Designing a minibinder against YedK

The target is YedK, an Escherichia coli protein that processes abasic sites in DNA. The site considered here is made mostly of loops and strands, and it mixes basic side chains with hydrophobic patches and exposed backbone.

Target sequence: CGRFAQSQTREDYLALLAEDIERDIPYDPEPIGRYNVAPGTKVLLLSERDEHLHLDPVFWGYAPGWWDKPPLINARVETAATSRMFKPLWQHGRAICFADGWFEWKKEGDKKQPFFIYRADGQPIFMAAIGSTPFERGDEAEGFLIVTAAADQGLVDIHDRRPLVLSPEAAREWMRQEISGKEASEIAASGCVPANQFSWHPVSRAVGNVKNQGAELIQPV

Starting binder, 63 residues: QNKPYIDPDNITEDEMRDVLWNYASYLRSQGKEVTHESLVSYMKDKFGIDPALFEDIVKEVLQ

Computed backbone of the complex, before any changes:
Amino acid sequence: CGRFAQSQTREDYLALLAEDIERDIPYDPEPIGRYNVAPGTKVLLLSERDEHLHLDPVFWGYAPGWWDKPPLINARVETAATSRMFKPLWQHGRAICFADGWFEWKKEGDKKQPFFIYRADGQPIFMAAIGSTPFERGDEAEGFLIVTAAADQGLVDIHDRRPLVLSPEAAREWMRQEISGKEASEIAASGCVPANQFSWHPVSRAVGNVKNQGAELIQPV
Amino acid sequence: QNKPYIDPDNITEDEMRDVLWNYASYLRSQGKEVTHESLVSYMKDKFGIDPALFEDIVKEVLQ
Repeated sequence: CGRFAQSQTREDYLALLAEDIERDIPYDPEPIGRYNVAPGTKVLLLSERDEHLHLDPVFWGYAPGWWDKPPLINARVETAATSRMFKPLWQHGRAICFADGWFEWKKEGDKKQPFFIYRADGQPIFMAAIGSTPFERGDEAEGFLIVTAAADQGLVDIHDRRPLVLSPEAAREWMRQEISGKEASEIAASGCVPANQFSWHPVSRAVGNVKNQGAELIQPV
Repeated sequence: QNKPYIDPDNITEDEMRDVLWNYASYLRSQGKEVTHESLVSYMKDKFGIDPALFEDIVKEVLQ
């Protein structure tokens, strides 16, 4: 997963989540309006801290001081809970990256055709994320990664990996500060939205250029 | 910082899989092609690792 759309209002995403704790999220009715979100940009990321939900702009791309290579943008669910690189983030930095859907590129002969993938019922997606806390703004932020899984069912025809999309209920549980890394692994396994709940369509190859940001980029071609 | 640096004598198969999948995803996200050469060069140039040691993973990532 290397591109997605986060275009709706903050309330469009937040309304699907349980209101079991207070939210420290300033009111803003303006649509976020991003149709081609790429790594290396700040992304609104939802997390729990101090008994509140918070929404912070966080770099998509984990690049700690000991990592002198291109940023890490995904963490594989198969190993993230025990990986030397990701275990601390799994244990202490769980978050949710909500979105309209994501893009994948399918090989079709000599060219790669981008597809936009989204929930068939029109609900937003809640992608499991892990990142370096604290998520507050500052030069100490080392970024976040999207958790991925093996593509299932029809999604395997497009690409071998997919984001770990959680149901709204599982997304709320994923963010709970009090759960262990083991409990988080259980939520990841049981709360994943299966591929048969998604639809997809081809989109303009213009989405390949990260500088393009228009709403037309998620429209079928 | 002195932790946890991945060095070629100490990298596991699972760690190399994570690294190569991540690099492929990053390249694709920037509109760049992922090829056998790009993965092999990354392993050699950035890790100093003989790519033949992980050819199965390279093939997996390219599928």

All structures and binding changes described here come from computation, and none is measured in the laboratory.

The binder's first helix makes most of the starting interface. Its Asp18 and Glu15 form salt bridges with target Arg76 and Arg84, respectively, and its Trp21 rests against target Arg76 and Arg161. Further along, binder Asn22 and Ser29 meet the target around Ile73 and Gly2. The second helix lies against target Trp67 and Lys69. Each design mutates the best binder so far, called the incumbent.

The binder carrying Asn22Arg is predicted to underperform the incumbent by a wide margin. Binder Asn22 sits against target Leu72 and hydrogen-bonds to the backbone of target Ile73 and Asn74. With arginine, no reliable bound arrangement emerges. A side chain this long plausibly cannot fit where the helix approaches the target's backbone.

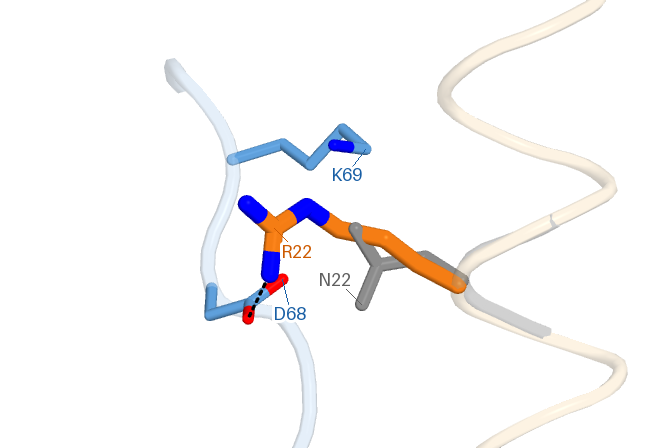
Asn22Arg near target Asp68 and Lys69, with the old binder laid onto the new pose, the old side chain gray, the new one orange and target residues blue. In every panel, a dashed line is a polar contact in that particular model; the description keeps to bonds found in a majority of the models.

After Lys3Tyr, Trp21Glu, Asn22Ser and Asp50Asn, the binder is expected to bind more loosely. Its Ser22 keeps the backbone hydrogen bonds, Tyr3 reaches target Gly65 and Trp66, and position 50 makes no lasting contact. Binder Glu21 pairs with target Arg76 but also lies near the acidic target Asp160. That repulsion and the lost tryptophan packing may explain the decline, although no mutation is isolated.

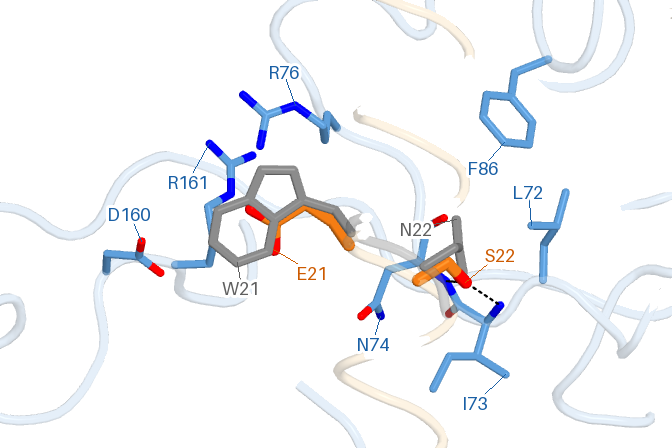
Asn22Ser and Trp21Glu, with target Ile73, Asn74, Arg76, Asp160 and Arg161.

Together, Ile11Asp, Asn22Ile, Ser25Ile and Gly31Glu greatly impair predicted binding. The binder can no longer be placed with confidence, so there are no new contacts to read. Its Ile11 and Gly31 are marginal in the incumbent, whereas its Asn22 and Ser25 both meet target Ile73. Branched isoleucines may crowd that spot, and their side chains cannot hydrogen-bond.

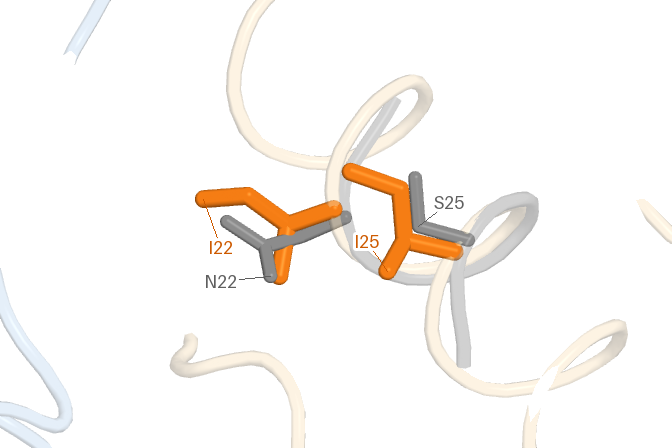
Asn22Ile and Ser25Ile, with the old binder laid onto the new pose.

Relative to the incumbent, Arg28Glu, Ser29Ile, Lys46Trp and Gln63Asp lower computed affinity. Binder Glu28 turns a repulsion with target Lys112 into a salt bridge, while positions 46 and 63 keep their neighbours. However, binder Ile29 loses serine's contacts with target Gly2 and Arg3, and binder Asp18 loses its bridge to target Arg76. An attractive new charge pair does not guarantee a better design.

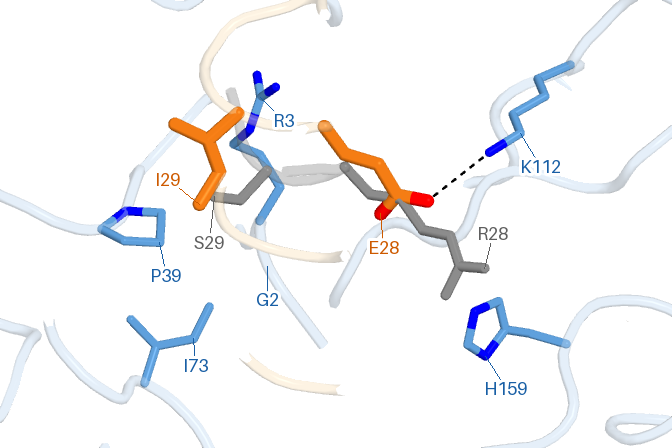
Ser29Ile and Arg28Glu, with target Gly2, Arg3, Pro39 and Lys112.

There is reason to expect that Asn10Tyr, Ser29Tyr, Gln30Phe and Phe47Ile make binding much weaker. Binder Tyr10 retains a backbone hydrogen bond to target Arg84, Tyr29 reaches target Cys1, Glu104 and Trp105, and Phe30 meets target Pro39. Yet binder Ile47 gives up phenylalanine's packing against target Trp67 and Lys69. That loss, or the strain of fitting a ring at position 29, may outweigh the additions.

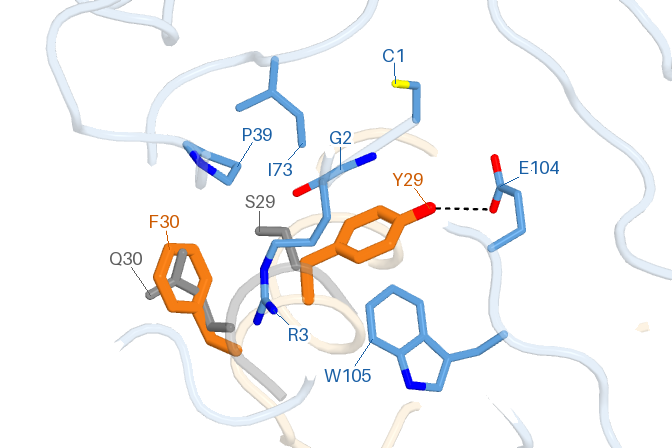
Ser29Tyr and Gln30Phe, with target Cys1, Gly2, Pro39, Glu104 and Trp105.

The design with Asn10Glu matches the incumbent in modelled binding. This loop position loses its backbone hydrogen bond to target Arg84, and the glutamate forms no salt bridge in return. Binder Tyr5 settles against target Arg84 and Met85, perhaps compensating. Ties are not carried forward, so the starting design stays.

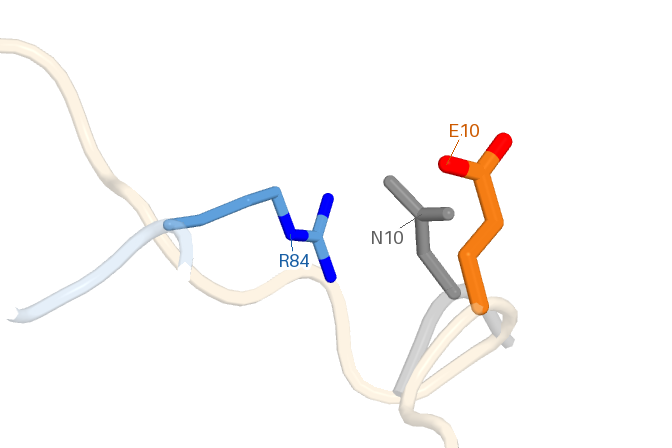
Asn10Glu, with target Arg84.

After Arg17Gln, the binder is predicted to bind about as before. In the first helix, Arg17 places a positive charge beside target Arg76, whereas glutamine keeps the packing and adds a hydrogen bond. The exchange looks favorable, and the contacts do not explain why it brings no gain.

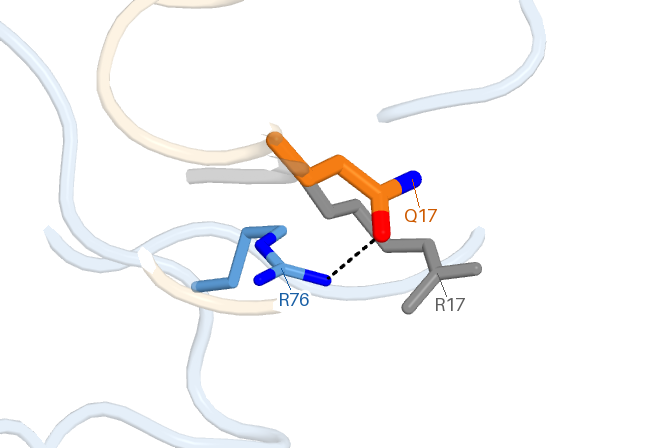
Arg17Gln, with target Arg76.

Asp14Glu, Tyr26Trp, Val40Glu and Phe47Ser slightly impair computed binding. Binder Glu14 trades packing against target Thr79 for a bridge to target Arg76, Trp26 extends onto target Pro39 and Ile73, and position 40 stays off the interface. Binder Ser47 hydrogen-bonds to target Lys69 but no longer covers target Trp67, which may cancel the gains.

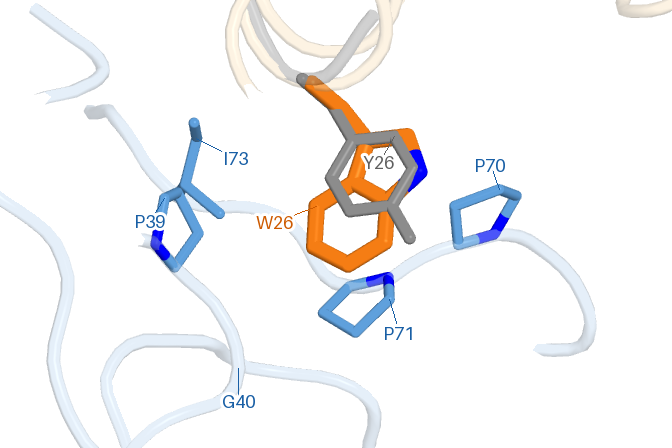
Tyr26Trp, with target Pro39, Pro70, Pro71 and Ile73.

With the incumbent as the baseline, Pro4Ile and Asn10Tyr probably lower predicted affinity. Binder Ile4 still leans on target Trp66 and adds a backbone hydrogen bond to it, while position 10 loses its own to target Arg84. The same bond disappears harmlessly with Asn10Glu, so the contacts offer no clear cause.

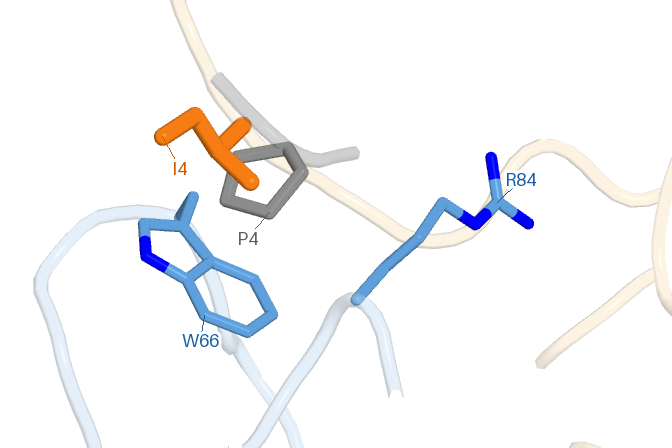
Pro4Ile, with target Trp66 and Arg84.

Glu13Asp is expected to make binding neither stronger nor weaker. Neither side chain at this first-helix position holds a stable contact with the target, and the charge is conserved, so there is presumably little for the interface to sense.

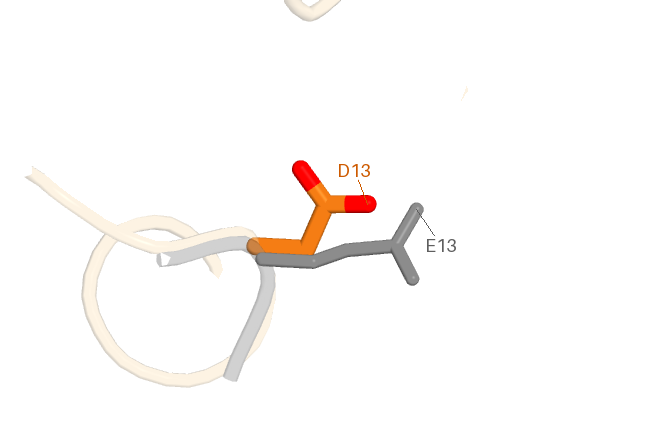
Glu13Asp in close-up.

The binder carrying Tyr26Gln is predicted to perform about as well as the incumbent. Its Tyr26 lies on target Pro70 and Pro71, a common pairing of aromatic and proline rings. Glutamine instead hydrogen-bonds to the backbone of target Pro71 and touches target Ile73, apparently an even trade.

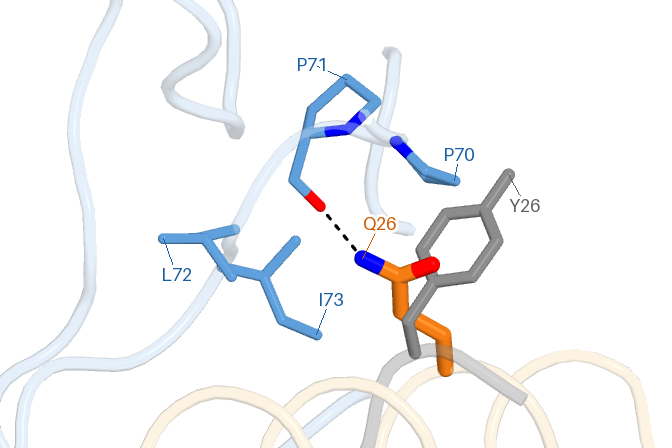
Tyr26Gln, with target Pro70, Pro71 and Ile73.

After Tyr26Ile, modelled binding is again about the same. Isoleucine leaves the target's prolines and rests against target Ile73. Since aromatic, polar and aliphatic side chains fare alike, binder position 26 seems permissive despite being in the interface.

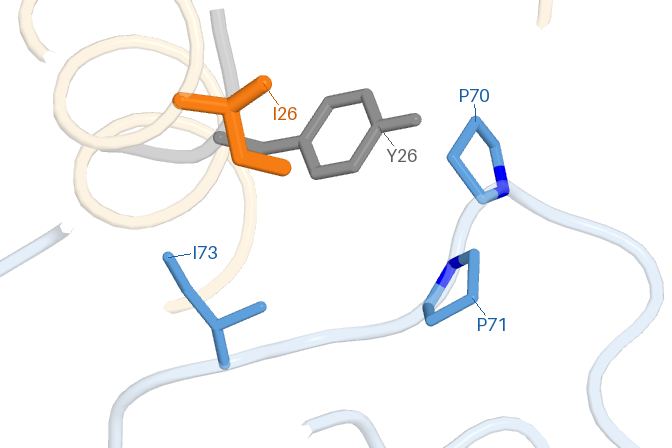
Tyr26Ile, with target Pro70, Pro71 and Ile73.

Lys3Trp and Pro4Phe make no appreciable difference to predicted binding. Binder Lys3 has no regular partner, but tryptophan spreads over target Trp66, Ser83 through Phe86, and Pro88. Binder Phe4 stays on target Trp66, while binder Phe47 slips off target Trp67. Extra packing from a terminal loop may buy little if that loop must become ordered to provide it.

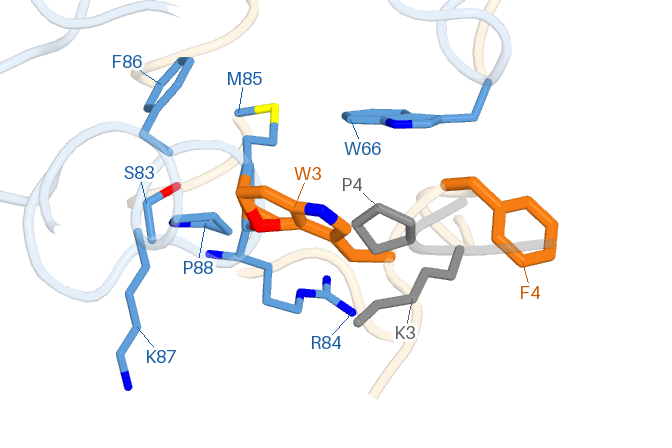
Lys3Trp and Pro4Phe, with target Trp66, Arg84, Met85, Phe86 and Pro88.

Compared with the incumbent, Ser25Val and Ser29Gln lower computed affinity. Binder Val25 remains against target Ile73. Binder Gln29 hydrogen-bonds to target Gly2 and Arg3 but loses serine's packing against target Gly2 and Pro39, and the salt bridge from binder Asp18 to target Arg76 breaks. The larger side chains may be nudging the helix out of place.

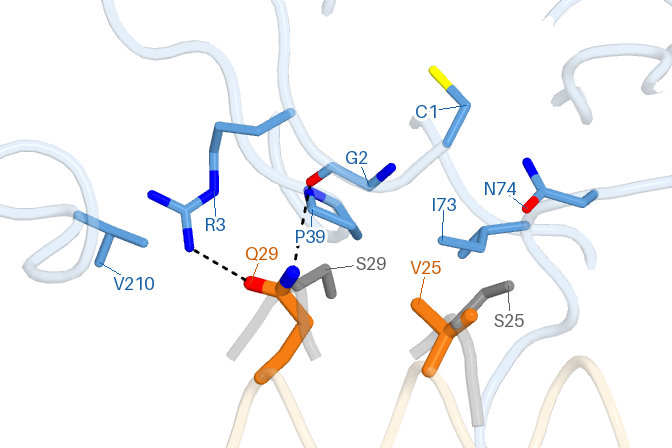
Ser29Gln and Ser25Val, with target Gly2, Arg3, Pro39 and Ile73.

There is reason to expect that Gln63Arg makes binding stronger. The binder's terminal glutamine only grazes target Asp160, whereas arginine forms a salt bridge with it. Aspartate, tried here earlier, gains no such contact, so length and positive charge appear to be what count. This single mutation is carried forward in a new incumbent.

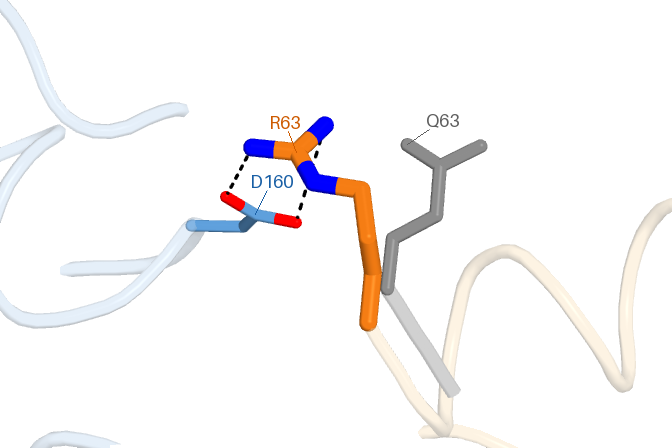
Gln63Arg, with target Asp160.

The design adding Tyr23Arg matches that incumbent in predicted binding and is not kept. Arginine gives up most of tyrosine's contact with target Pro70, and binder Tyr26 also leaves target Pro70 and Pro71. Either this packing matters little, or a new bridge from binder Lys3 to target Glu142 helps offset it.

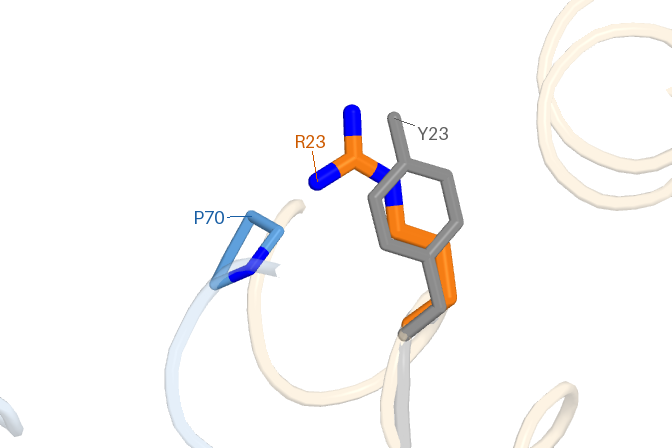
Tyr23Arg, with target Pro70.

After Asp14Gln, Tyr26Val, Gly31Asn and Phe47Tyr, the binder is expected to bind far more loosely. Its Gln14 still meets target Thr79, Val26 touches target Pro70 and Ile73, and Asn31 reaches target Gly208. However, binder Tyr47 only skims target Trp67 and Lys69, and binder Asp18 loses both its bridge to target Arg76 and its packing against target Phe86. These losses are plausible causes, but no single mutation can be blamed.

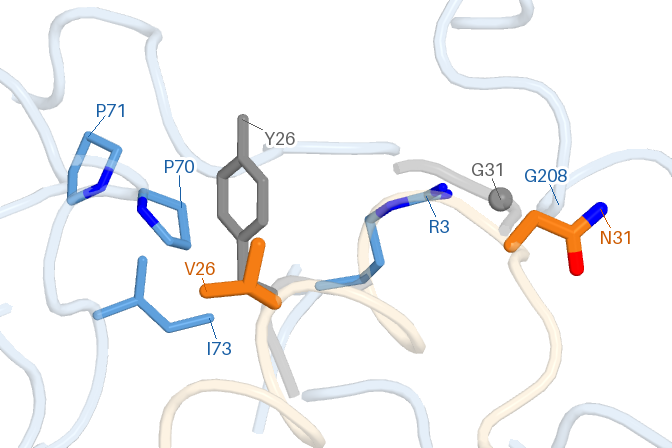
Tyr26Val and Gly31Asn, with target Pro70, Ile73 and Gly208.

Val19Leu and Ser29Gly improve modelled binding. In the incumbent, Val19 hardly reaches target Trp67, and the longer leucine closes that gap. Binder Gly29 sheds serine's packing but keeps the backbone hydrogen bond to target Arg3, while binder Arg28 and Gln30 gain hydrogen bonds to target Arg3 and Pro39, respectively. Removing the side chain may let the helix end sit closer, consistent with the declines in designs carrying isoleucine, tyrosine or glutamine there. The mutations share the credit, and both join the incumbent.

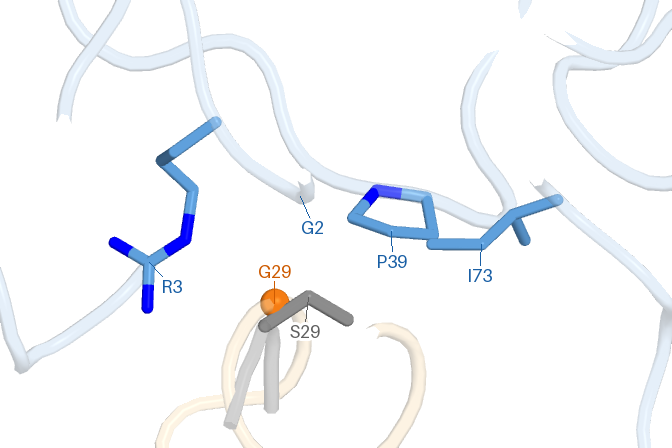
Ser29Gly, with target Gly2, Arg3, Pro39 and Ile73.

Against this incumbent, Pro4Phe, Tyr5Glu, Asn22Ser and Lys46Tyr slightly raise predicted affinity. Binder Phe4 adds target Trp67 to proline's contacts, the backbone of Glu5 hydrogen-bonds to target Arg84, and Tyr46 covers target Pro70 as well as Lys69. Binder Ser22 loses asparagine's packing but preserves the hydrogen bonds to the target backbone. Broader aromatic packing may supply the gain, though Pro4Phe also appears in an earlier tie. All four mutations are kept.

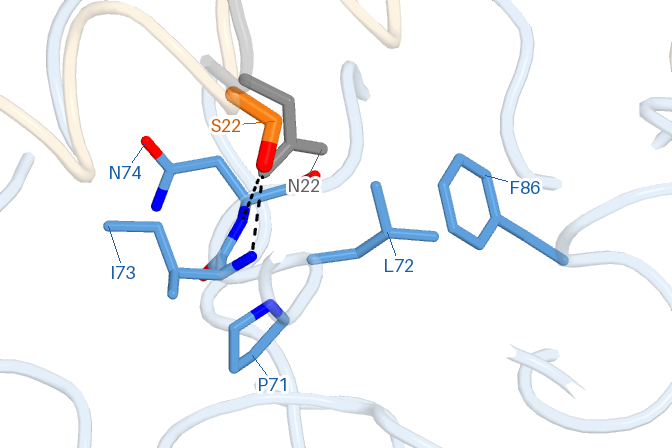
Asn22Ser, with target Leu72, Ile73 and Asn74.

The best design overall carries Pro4Phe, Tyr5Glu, Val19Leu, Asn22Ser, Ser29Gly, Lys46Tyr and Gln63Arg, and it is predicted to bind far better than the starting binder.

Final sequence: QNKFEIDPDNITEDEMRDLLWSYASYLRGQGKEVTHESLVSYMKDYFGIDPALFEDIVKEVLR

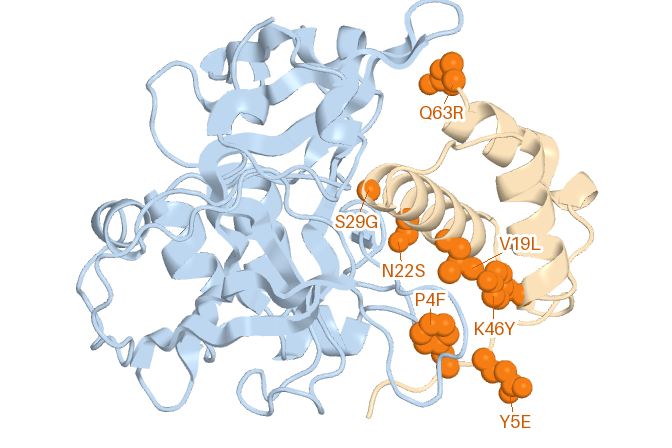
The whole final complex, with the target pale blue, the binder pale orange and side chains that differ from the start as orange spheres.

The predictions favor a binder whose charges complement the site: acids at positions 15 and 18 for target Arg84 and Arg76, and arginine at 63 for target Asp160. Binder Asp18 is never mutated, but every design that loses its salt bridge fares worse. They also favor small residues where the first helix runs close to the target, namely a short hydrogen-bonding asparagine or serine at 22, serine at 25 and glycine at 29.

Around these, the favored design places Trp21 against target Arg76 and Arg161, and gathers Phe4, Leu19, Tyr46 and Phe47 around the target loop from Trp66 to Pro70. The evidence for these residues, as for positions 25 and 29, comes from combined mutations. Binder positions 13, 17, 23 and 26 tolerate the single changes tried. The predictions argue against bulky or branched side chains at 22, 25 and 29, an acid at 21, and replacing Phe47, even in designs that gain contacts elsewhere.